# Side-chain replacements in a minibinder against a PAC domain-containing protein

The starting design is a 71-residue minibinder whose two helices, joined by a loop, lie against a mostly helical surface of a PAC domain-containing protein from Sphingomonadaceae. Every structure and binding change described here is a computational prediction, not an experimental observation.

Target sequence: MVATLVAGLEFEFGRGAGEALARRFLEAEESDFLWDARVSERWLGAYESIDEEDFELDRVAIMGRLDGRWFVAVSIVDGDGNTHGVMGRRSFRSERQAREALAITR

Starting binder: SEAIEREIRERKARLAALFEELEGYLDLRAGKRDGGDRREYMRQARTAFDQFEEELRALAALIEERARARQ

Co-folded model of the target and the binder:
């Protein structure tokens, strides 16, 4: 929060660019962290990319434990197990709740 | 004070340089197909991000200090 008040701090690249860049980094980091912390997966199907060079990407529902809480999310991954994004992250207090959520995640 | 103003300028310059480094590593990561390279650029991005965050926090503190000194 205080970092956004540093927004009275105008970066040379302006217009909230520093905050946008930080968010970009944190989102990339989160996708890697969740993928690395997964203990269960459920393949959901192919993911369509709008990239000029097509990756063969898949949607994979994952569950795991991070920071003392169980999570479920959908990761976008390639055939080599590298993440390209993550969405739909939810947190649960128990493993059972997470497994129930994983089973119905689409 | 002139010491505060000089430090603010210096930290703004470092922040701009770190901004470009972080952006560069994220761009390199996004453009790579090789998973080994993607993770390496992410490690480099993490280093730049940590320094960026530290400089940002320090600069915010200086700006608040300046504001209090002016009133």
């Amino acid at each position: 929060m205080v970092a956004t008040l540093v927004a009275g701090l105008e970066f040379e690249f302006g217009r909230g660019a520093g905050e946008a860049l930080a968010r970009r980094f944190l989102e990339a980091e989160e996708s890697d962290f969740l993928w690395d912390a997964r203990v269960s997966e459920r393949w959901l199907g192919a993911y369509e990319s709008i990239d000029e060079e097509d990756f063969e990407l898949d949607r994979v529902a994952i569950m795991g434990r991070l920071d003392g809480r169980w999570f479920v999310a959908v990761s976008i991954v390639d055939g080599d197990g590298n993440t390209h994004g993550v969405m739909g992250r939810r947190s649960f207090r128990s493993e059972r709740q997470a497994r129930e959520a994983l089973a119905i995640t689409r | 004070s002139e010491a505060i103003e000089r430090e603010i300028r210096e930290r703004k310059a470092r922040l701009a340089a770190l901004f470009e480094e972080l952006e560069g590593y994220l761009d390199l990561r996004a453009g790579k197909r090789d998973g080994g390279d993607r993770r390496e650029y992410m490690r480099q991005a993490r280093t730049a991000f940590d320094q960026f965050e530290e400089e940002l926090r320090a600069l915010a503190a200086l700006i608040e200090e300046r504001a209090r000194a002016r009133q």

On the binder's first helix, A16, F19, L22 and L26 cover a hydrophobic stretch that includes target F13, L21 and F25. From the second helix, M42, A45, R46 and F49 also gather around target F25. Salt bridges border this patch, pairing binder D27, R29, R39 and R46 with target R24, D32, D36 and E29, respectively.

Each variant is made from, and compared with, the best design so far, called the parent.

## L26K

Q: True or false: the L26K variant is predicted to outperform the parent in binding the target.

A: False, it falls far short. Binder L26 rests against target R24 and F25 and makes a backbone hydrogen bond to R24. With lysine, the model cannot place the binder reliably, plausibly because a charge is costly to bury beside an aromatic ring and an arginine. Leucine stays.

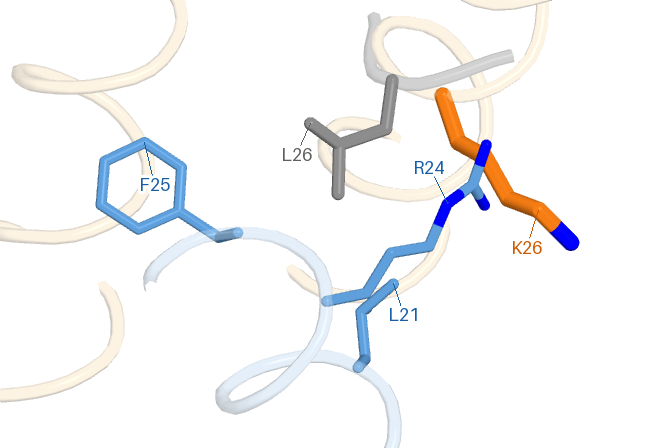
L26K laid onto the parent's pose, with the old side chain gray, the new one orange, and target L21, R24 and F25 blue. Only one of the repeated predictions is pictured each time, with dashes for its possible hydrogen bonds; the text follows the consensus of the predictions, so the two can differ.

## L22Y

Q: Is predicted binding to the target worse or better with L22Y?

A: Far worse. Binder L22, on the first helix, nestles against target L21 and F25, and the tyrosine variant has no convincing bound arrangement. A larger ring with a polar tip may not fit this nonpolar space. The parent is kept.

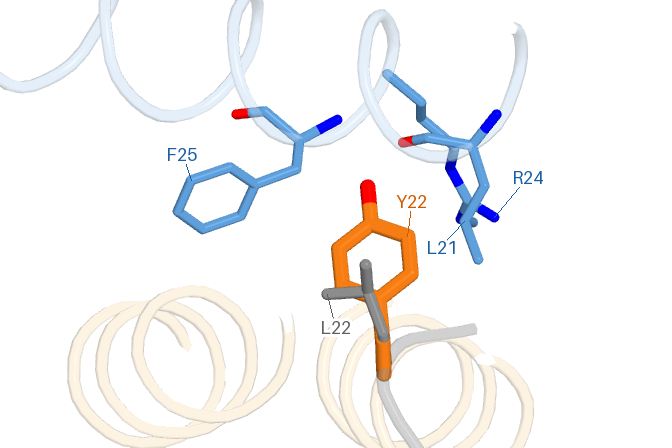
L22Y overlaid on the parent's pose, beside target L21, R24 and F25.

## F19V/E20D

Q: Is F19V/E20D harmful or helpful to the modelled complex?

A: Very harmful. Binder F19 covers target F13, A17 and L21, while its neighbour E20 has no lasting contact. The variant's placement is uncertain. Valine may leave a gap and aspartate may weaken the helix, but the effects cannot be separated. Neither is kept.

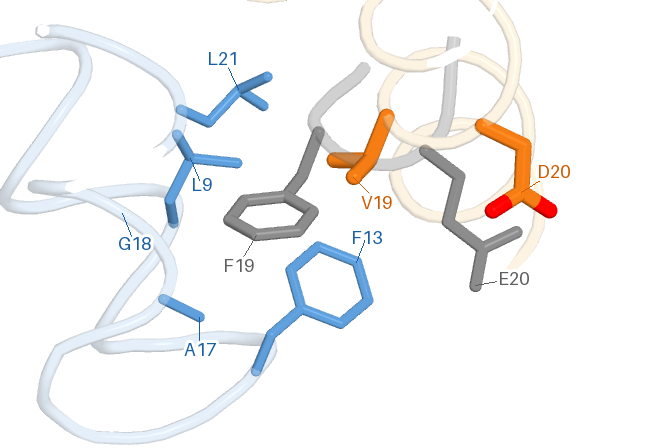
F19V/E20D with target L9, F13, A17, G18 and L21.

## G35S/R38L

Q: Following G35S/R38L, how does the binder compare with the parent in predicted binding?

A: It is expected to bind far worse. Binder G35, in the loop, grazes target N82, and R38 hydrogen-bonds to the backbone of target T83. No dependable pose emerges afterwards. Leucine's side chain cannot make that bond, though losing a flexible glycine could also matter. The parent stands.

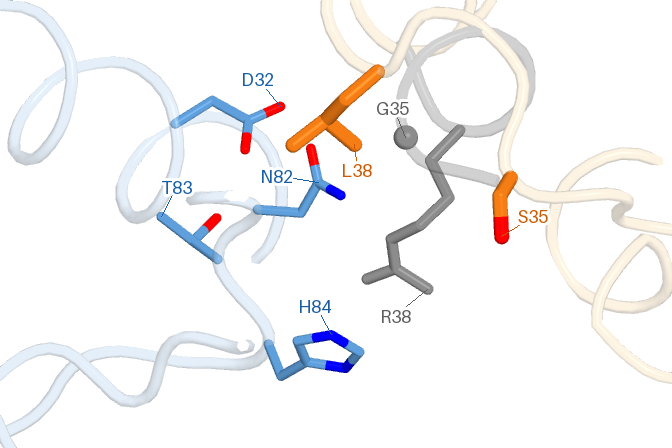
G35S/R38L laid onto the parent's pose, near target D32, N82, T83 and H84.

## A13E/D27L

Q: True or false: A13E/D27L would outperform the parent in computed binding.

A: False, it would underperform. Binder position 13 makes no steady contact with either side chain. At binder position 27, the salt bridge to target R24 gives way to a glancing touch. The pose shifts, and binder L26 loses its backbone hydrogen bond to R24. The lost charge pair is a likely cause, though it is not isolated. Both replacements are dropped.

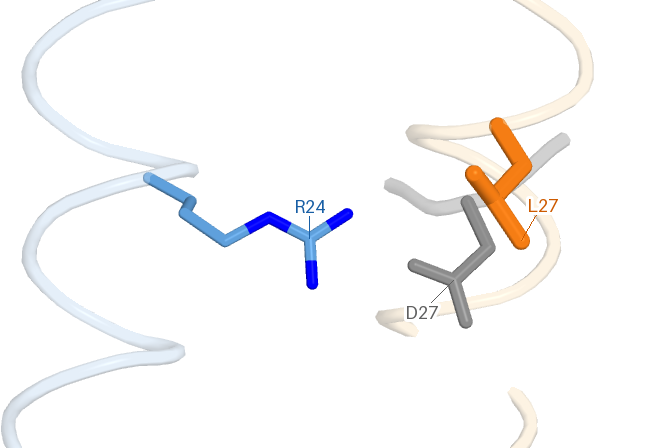
D27L beside target R24.

## L22F/R46F

Q: Is modelled binding worse or better with L22F/R46F?

A: Much worse. Binder L22 meets target L21 and F25, while R46 lies along F25 and pairs with target E29. The variant cannot be positioned with confidence. Crowding on the first helix, a missing salt bridge on the second, or both could be responsible. The parent remains.

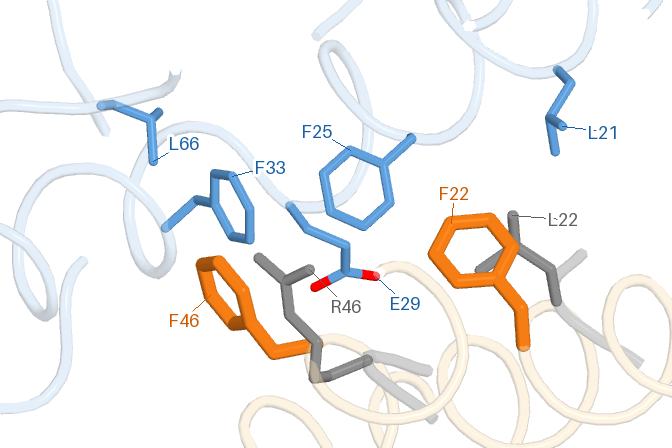
L22F/R46F with target L21, F25, E29, F33 and L66.

## R33Q/F49D

Q: Is R33Q/F49D predicted to harm or help the complex?

A: To harm it greatly. Binder R33 touches target F55 from the loop, and binder F49 sits against target A22, F25 and L26. The variant has no settled pose. Putting a carboxylate into that hydrophobic patch looks costly, although R33Q may contribute. Neither goes forward.

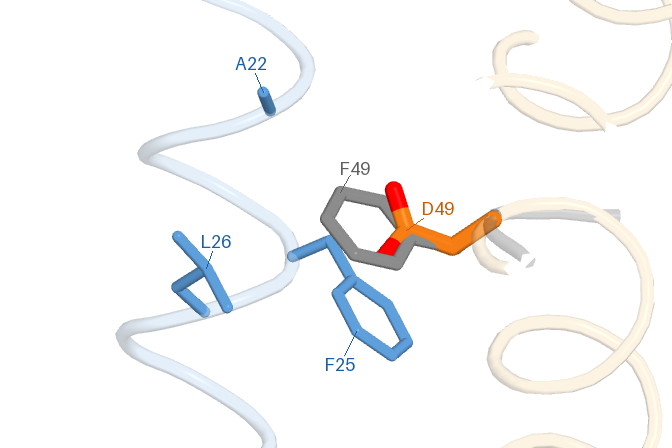
F49D overlaid on the parent's pose, with target A22, F25 and L26.

## I63R

Q: Following I63R, how does predicted binding compare with the parent's?

A: It is better. Binder I63, late in the second helix, has no steady partner. Arginine reaches target F11 and forms a salt bridge with target E12. Elsewhere, binder L15 and L59 gain contact with E12, and binder R29 hydrogen-bonds to target T83. A long, positive side chain seems to extend the interface to an available acid. I63R joins the parent.

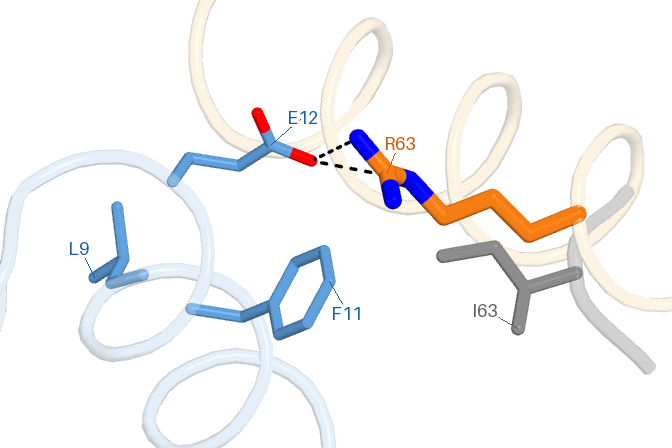
I63R with target L9, F11 and E12.

## L26F

Q: True or false: L26F is expected to outperform the new parent in binding.

A: False, by a wide margin. Where binder L26 fits against target R24 and F25, phenylalanine leaves the model without a trustworthy pose. Since the replacement is still hydrophobic, size or shape probably matters here too. Leucine is retained.

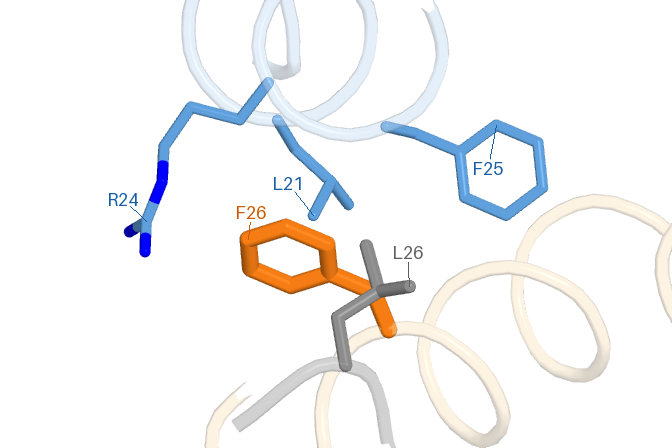
L26F beside target L21, R24 and F25.

## D27E/F49V

Q: Is computed binding worse or better with D27E/F49V?

A: Far worse. Binder E27 preserves the salt bridge to target R24. Binder V49 still touches target F25 and picks up L5, but gives up target A22 and L26. Binder L56 slides from target L9 to G8 as F19 gains L9, and binder R29 and L59 lose their links to target T83 and E12. The surviving salt bridge points suspicion at the missing ring, without clearing D27E. The parent is unchanged.

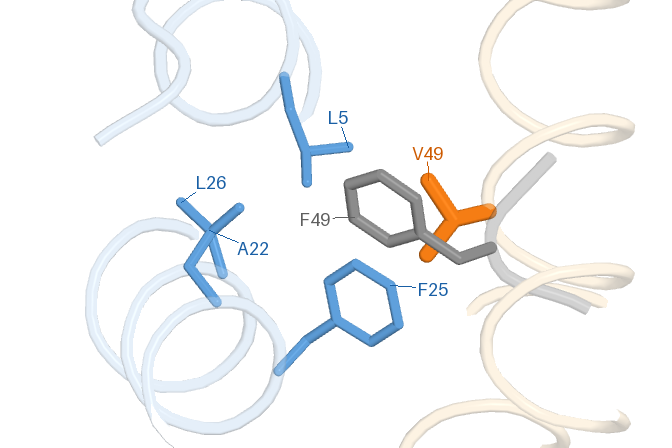
F49V with target L5, A22, F25 and L26.

## R38L/R46Y

Q: Is R38L/R46Y harmful or helpful to the predicted complex?

A: Severely harmful. Binder R38 contacts target N82 and bonds to the T83 backbone, while binder R46 engages target F25 and E29. Without these second-helix arginines, no reliable placement appears. Neither substitute supplies a positive charge, which may matter on this acidic surface, but their separate costs are unknown. Both arginines stay.

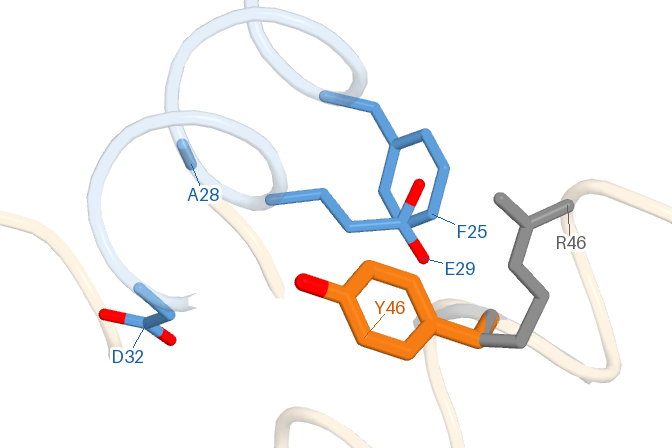
R46Y laid onto the parent's pose, near target F25, A28, E29 and D32.

## F19M/L26Y

Q: Following F19M/L26Y, how does the binder compare with the parent?

A: It is predicted to bind far worse. In the parent, F19 covers target F13, A17 and L21, and L26 meets target R24 and F25. The variant's pose is unresolved. Tyrosine may repeat the difficulty of L26F, though this pair alone cannot assign blame. The variant is set aside.

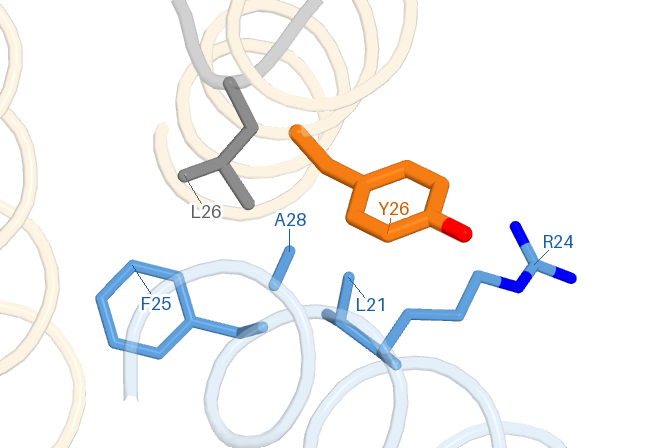
L26Y with target L21, R24, F25 and A28.

## K12Y

Q: True or false: K12Y would beat the parent in modelled binding.

A: False, it would do far worse. Binder K12, on the first helix, only brushes target E12, yet tyrosine leaves no credible pose. So slight a contact does not explain so large a loss, though attraction between the opposite charges may play a part. Lysine stays.

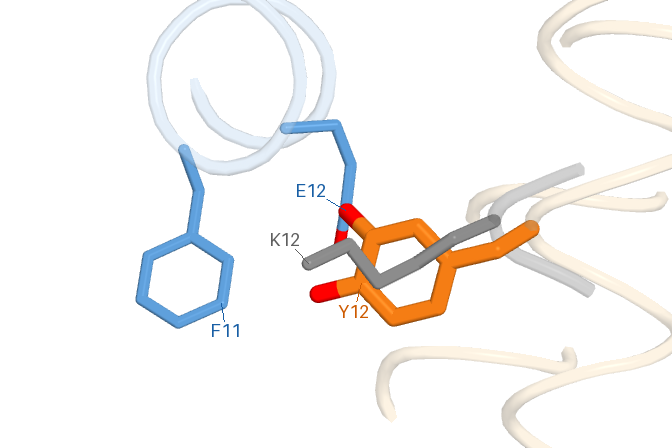
K12Y beside target F11 and E12.

## D27Y/L56F

Q: Is binding expected to be worse or better with D27Y/L56F?

A: Much worse. Binder Y27 merely skims target R24 where aspartate forms a salt bridge, and binder position 56 trades target L9 for T4 and G8. Binder F19 gains target L9, but L15 and L59 leave target E12, and binder L26 loses its backbone bond to R24. Both lost charge and added bulk could disturb the fit. Neither replacement is kept.

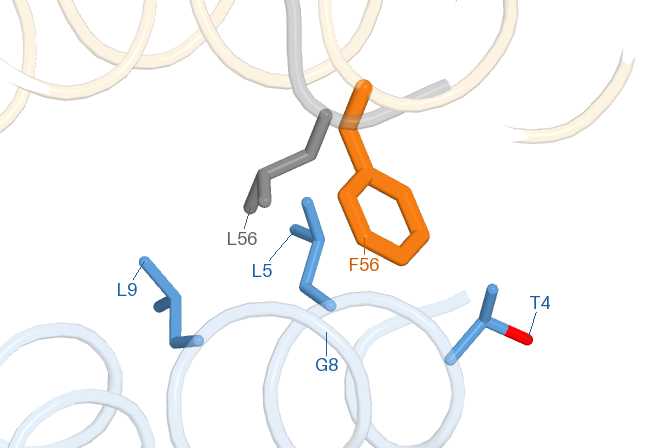
L56F with target T4, L5, G8 and L9.

## L26V

Q: Is L26V harmful or helpful to the computed complex?

A: Very harmful. With valine at binder position 26, the model finds no firm placement. Shorter than leucine and branched next to the backbone, valine may fail to reach target R24 and F25, and it is less comfortable in a helix. The parent holds.

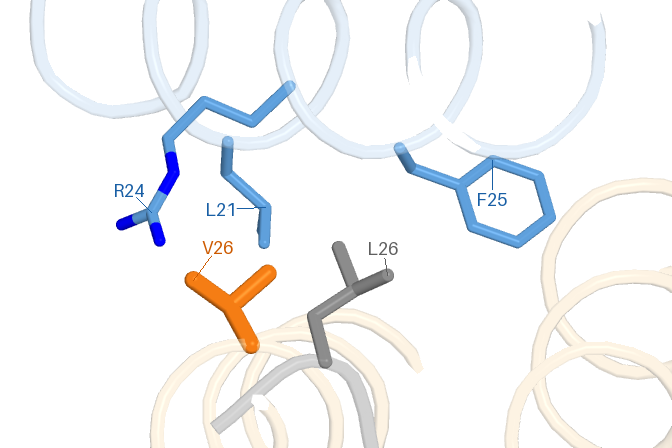
L26V beside target L21, R24 and F25.

## F19M/F52M

Q: Following F19M/F52M, how does modelled binding compare with the parent's?

A: It is better. Binder M19 keeps target F13 and L21 but releases A17, while M52 on the second helix keeps target L9 and releases F13. The gains come nearby: binder K12 hydrogen-bonds to the backbone of target E12, and binder L15 and A16 settle against target L9 and F13, respectively. Flexible methionines may let the first helix seat more closely than rigid rings do. The credit belongs to the pair, and both join I63R in the parent.

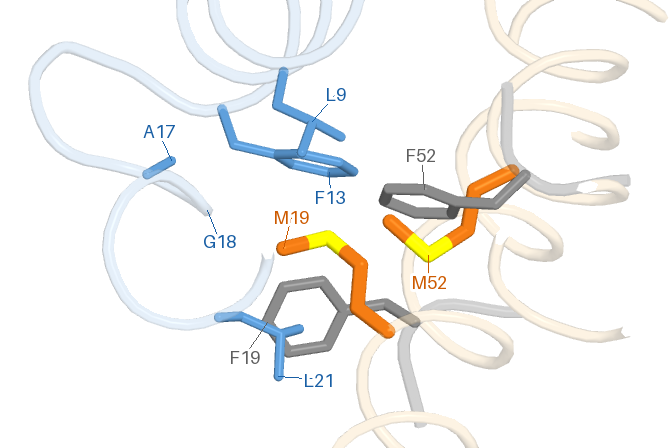
F19M/F52M with target L9, F13, A17, G18 and L21.

## A45I

Q: True or false: A45I is predicted to outperform this updated parent in binding.

A: False, it underperforms badly. Binder position 45 touches target F25 either way, but with isoleucine, binder L22 and L26 lose that ring. Binder E23 moves from target L21 to a salt bridge with R24, and binder F49 and M52 pick up target V2 and L5. The extra bulk appears to wedge the first helix away from F25, at a cost the new contacts do not repay. Alanine stays.

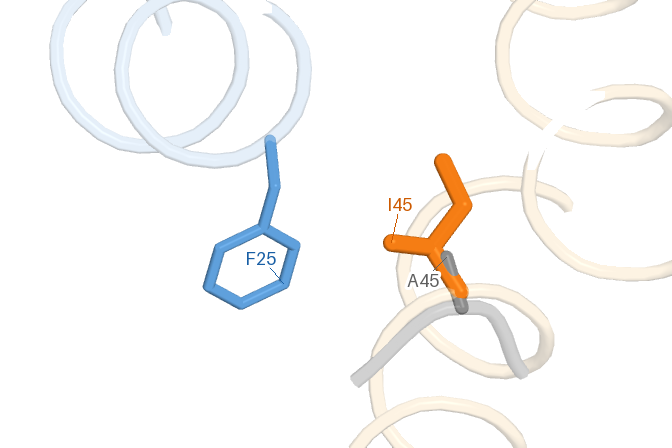
A45I against target F25.

## L59S

Q: Is predicted binding worse or better with L59S?

A: Worse. Binder L59, on the second helix, leans on target E12, and serine hydrogen-bonds to it instead. Binder K12 loses its packing against E12, as does binder R38 against target H84. A hydrogen bond that competes with water may be worth less than the surface leucine covers. The parent is kept.

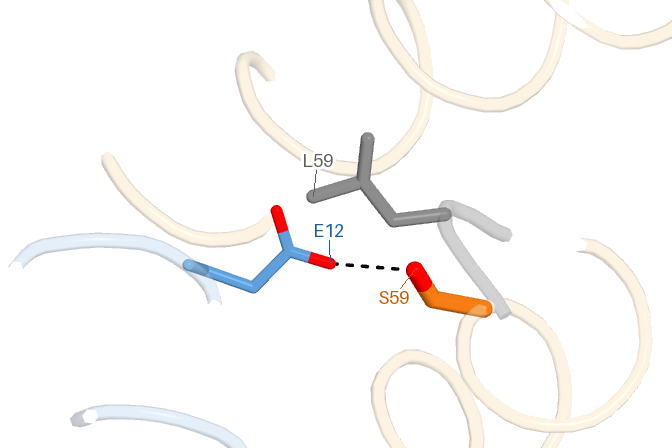
L59S beside target E12.

## L26M

Q: Is L26M harmful or helpful to the modelled complex?

A: Neither; it is roughly neutral. Binder M26 reproduces leucine's contacts with target R24 and F25, including the backbone hydrogen bond, although binder M19 loses target L21 and binder R38 loses target H84. Methionine is nonpolar, pliable and close to leucine in volume, which may explain why it is tolerated where lysine, valine and phenylalanine are not. With no gain, leucine stays.

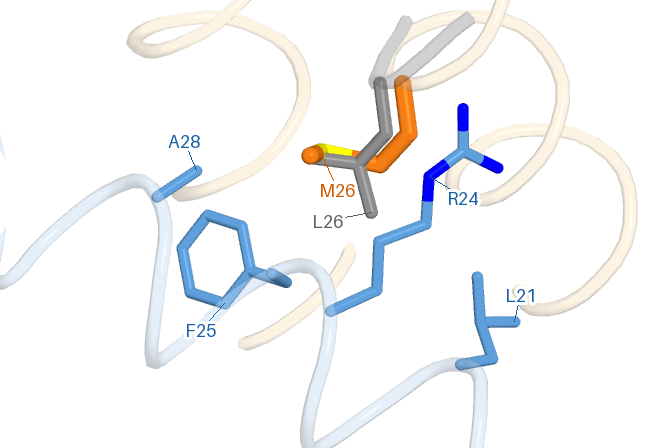
L26M with target L21, R24, F25 and A28.

## The resulting design

The best design in the series carries F19M/F52M/I63R and is predicted to bind far better than the start, with a confidently modelled interface.

Final binder: SEAIEREIRERKARLAALMEELEGYLDLRAGKRDGGDRREYMRQARTAFDQMEEELRALAALREERARARQ

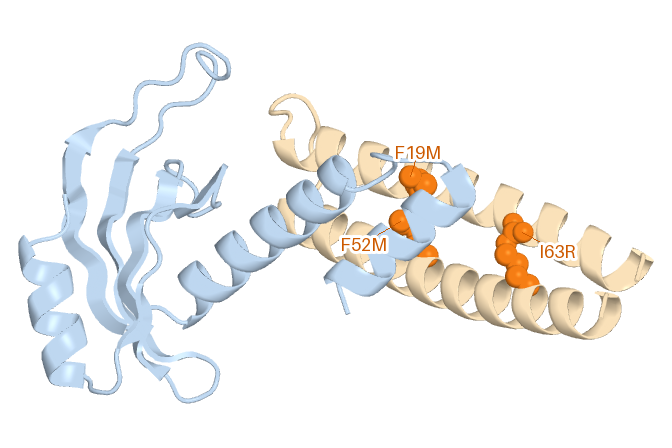
The final complex, with the target pale blue, the binder pale orange, and the F19M/F52M/I63R side chains as orange spheres.

## What this target wants from a binder

The predictions favor a closely fitted nonpolar collar around target F25, built from binder L22, L26, M42, A45 and F49. Position 26 takes leucine or methionine, while a positive charge, a ring or a shorter branch fares poorly. Tyrosine at 22 and isoleucine at 45 are also best avoided. Phenylalanine seems preferred at 49, though that evidence comes from paired replacements.

Near target L9 and F13, the predictions favor methionines together at binder positions 19 and 52, with L15 and L56 alongside. Around target E12, they favor binder K12, a nonpolar L59 and the long, positive R63.

At the polar rim, the favored design keeps an acid at binder position 27 facing target R24, and arginines at 29, 38, 39 and 46 facing target E29, D32, D36 and the T83 backbone. Variants that put leucine or an aromatic residue at 27, 38 or 46 all lose predicted binding, although none tests such a change alone. Overall, the predictions favor preserving these polar partners, extending charge pairing at the edge, and avoiding extra bulk around target F25.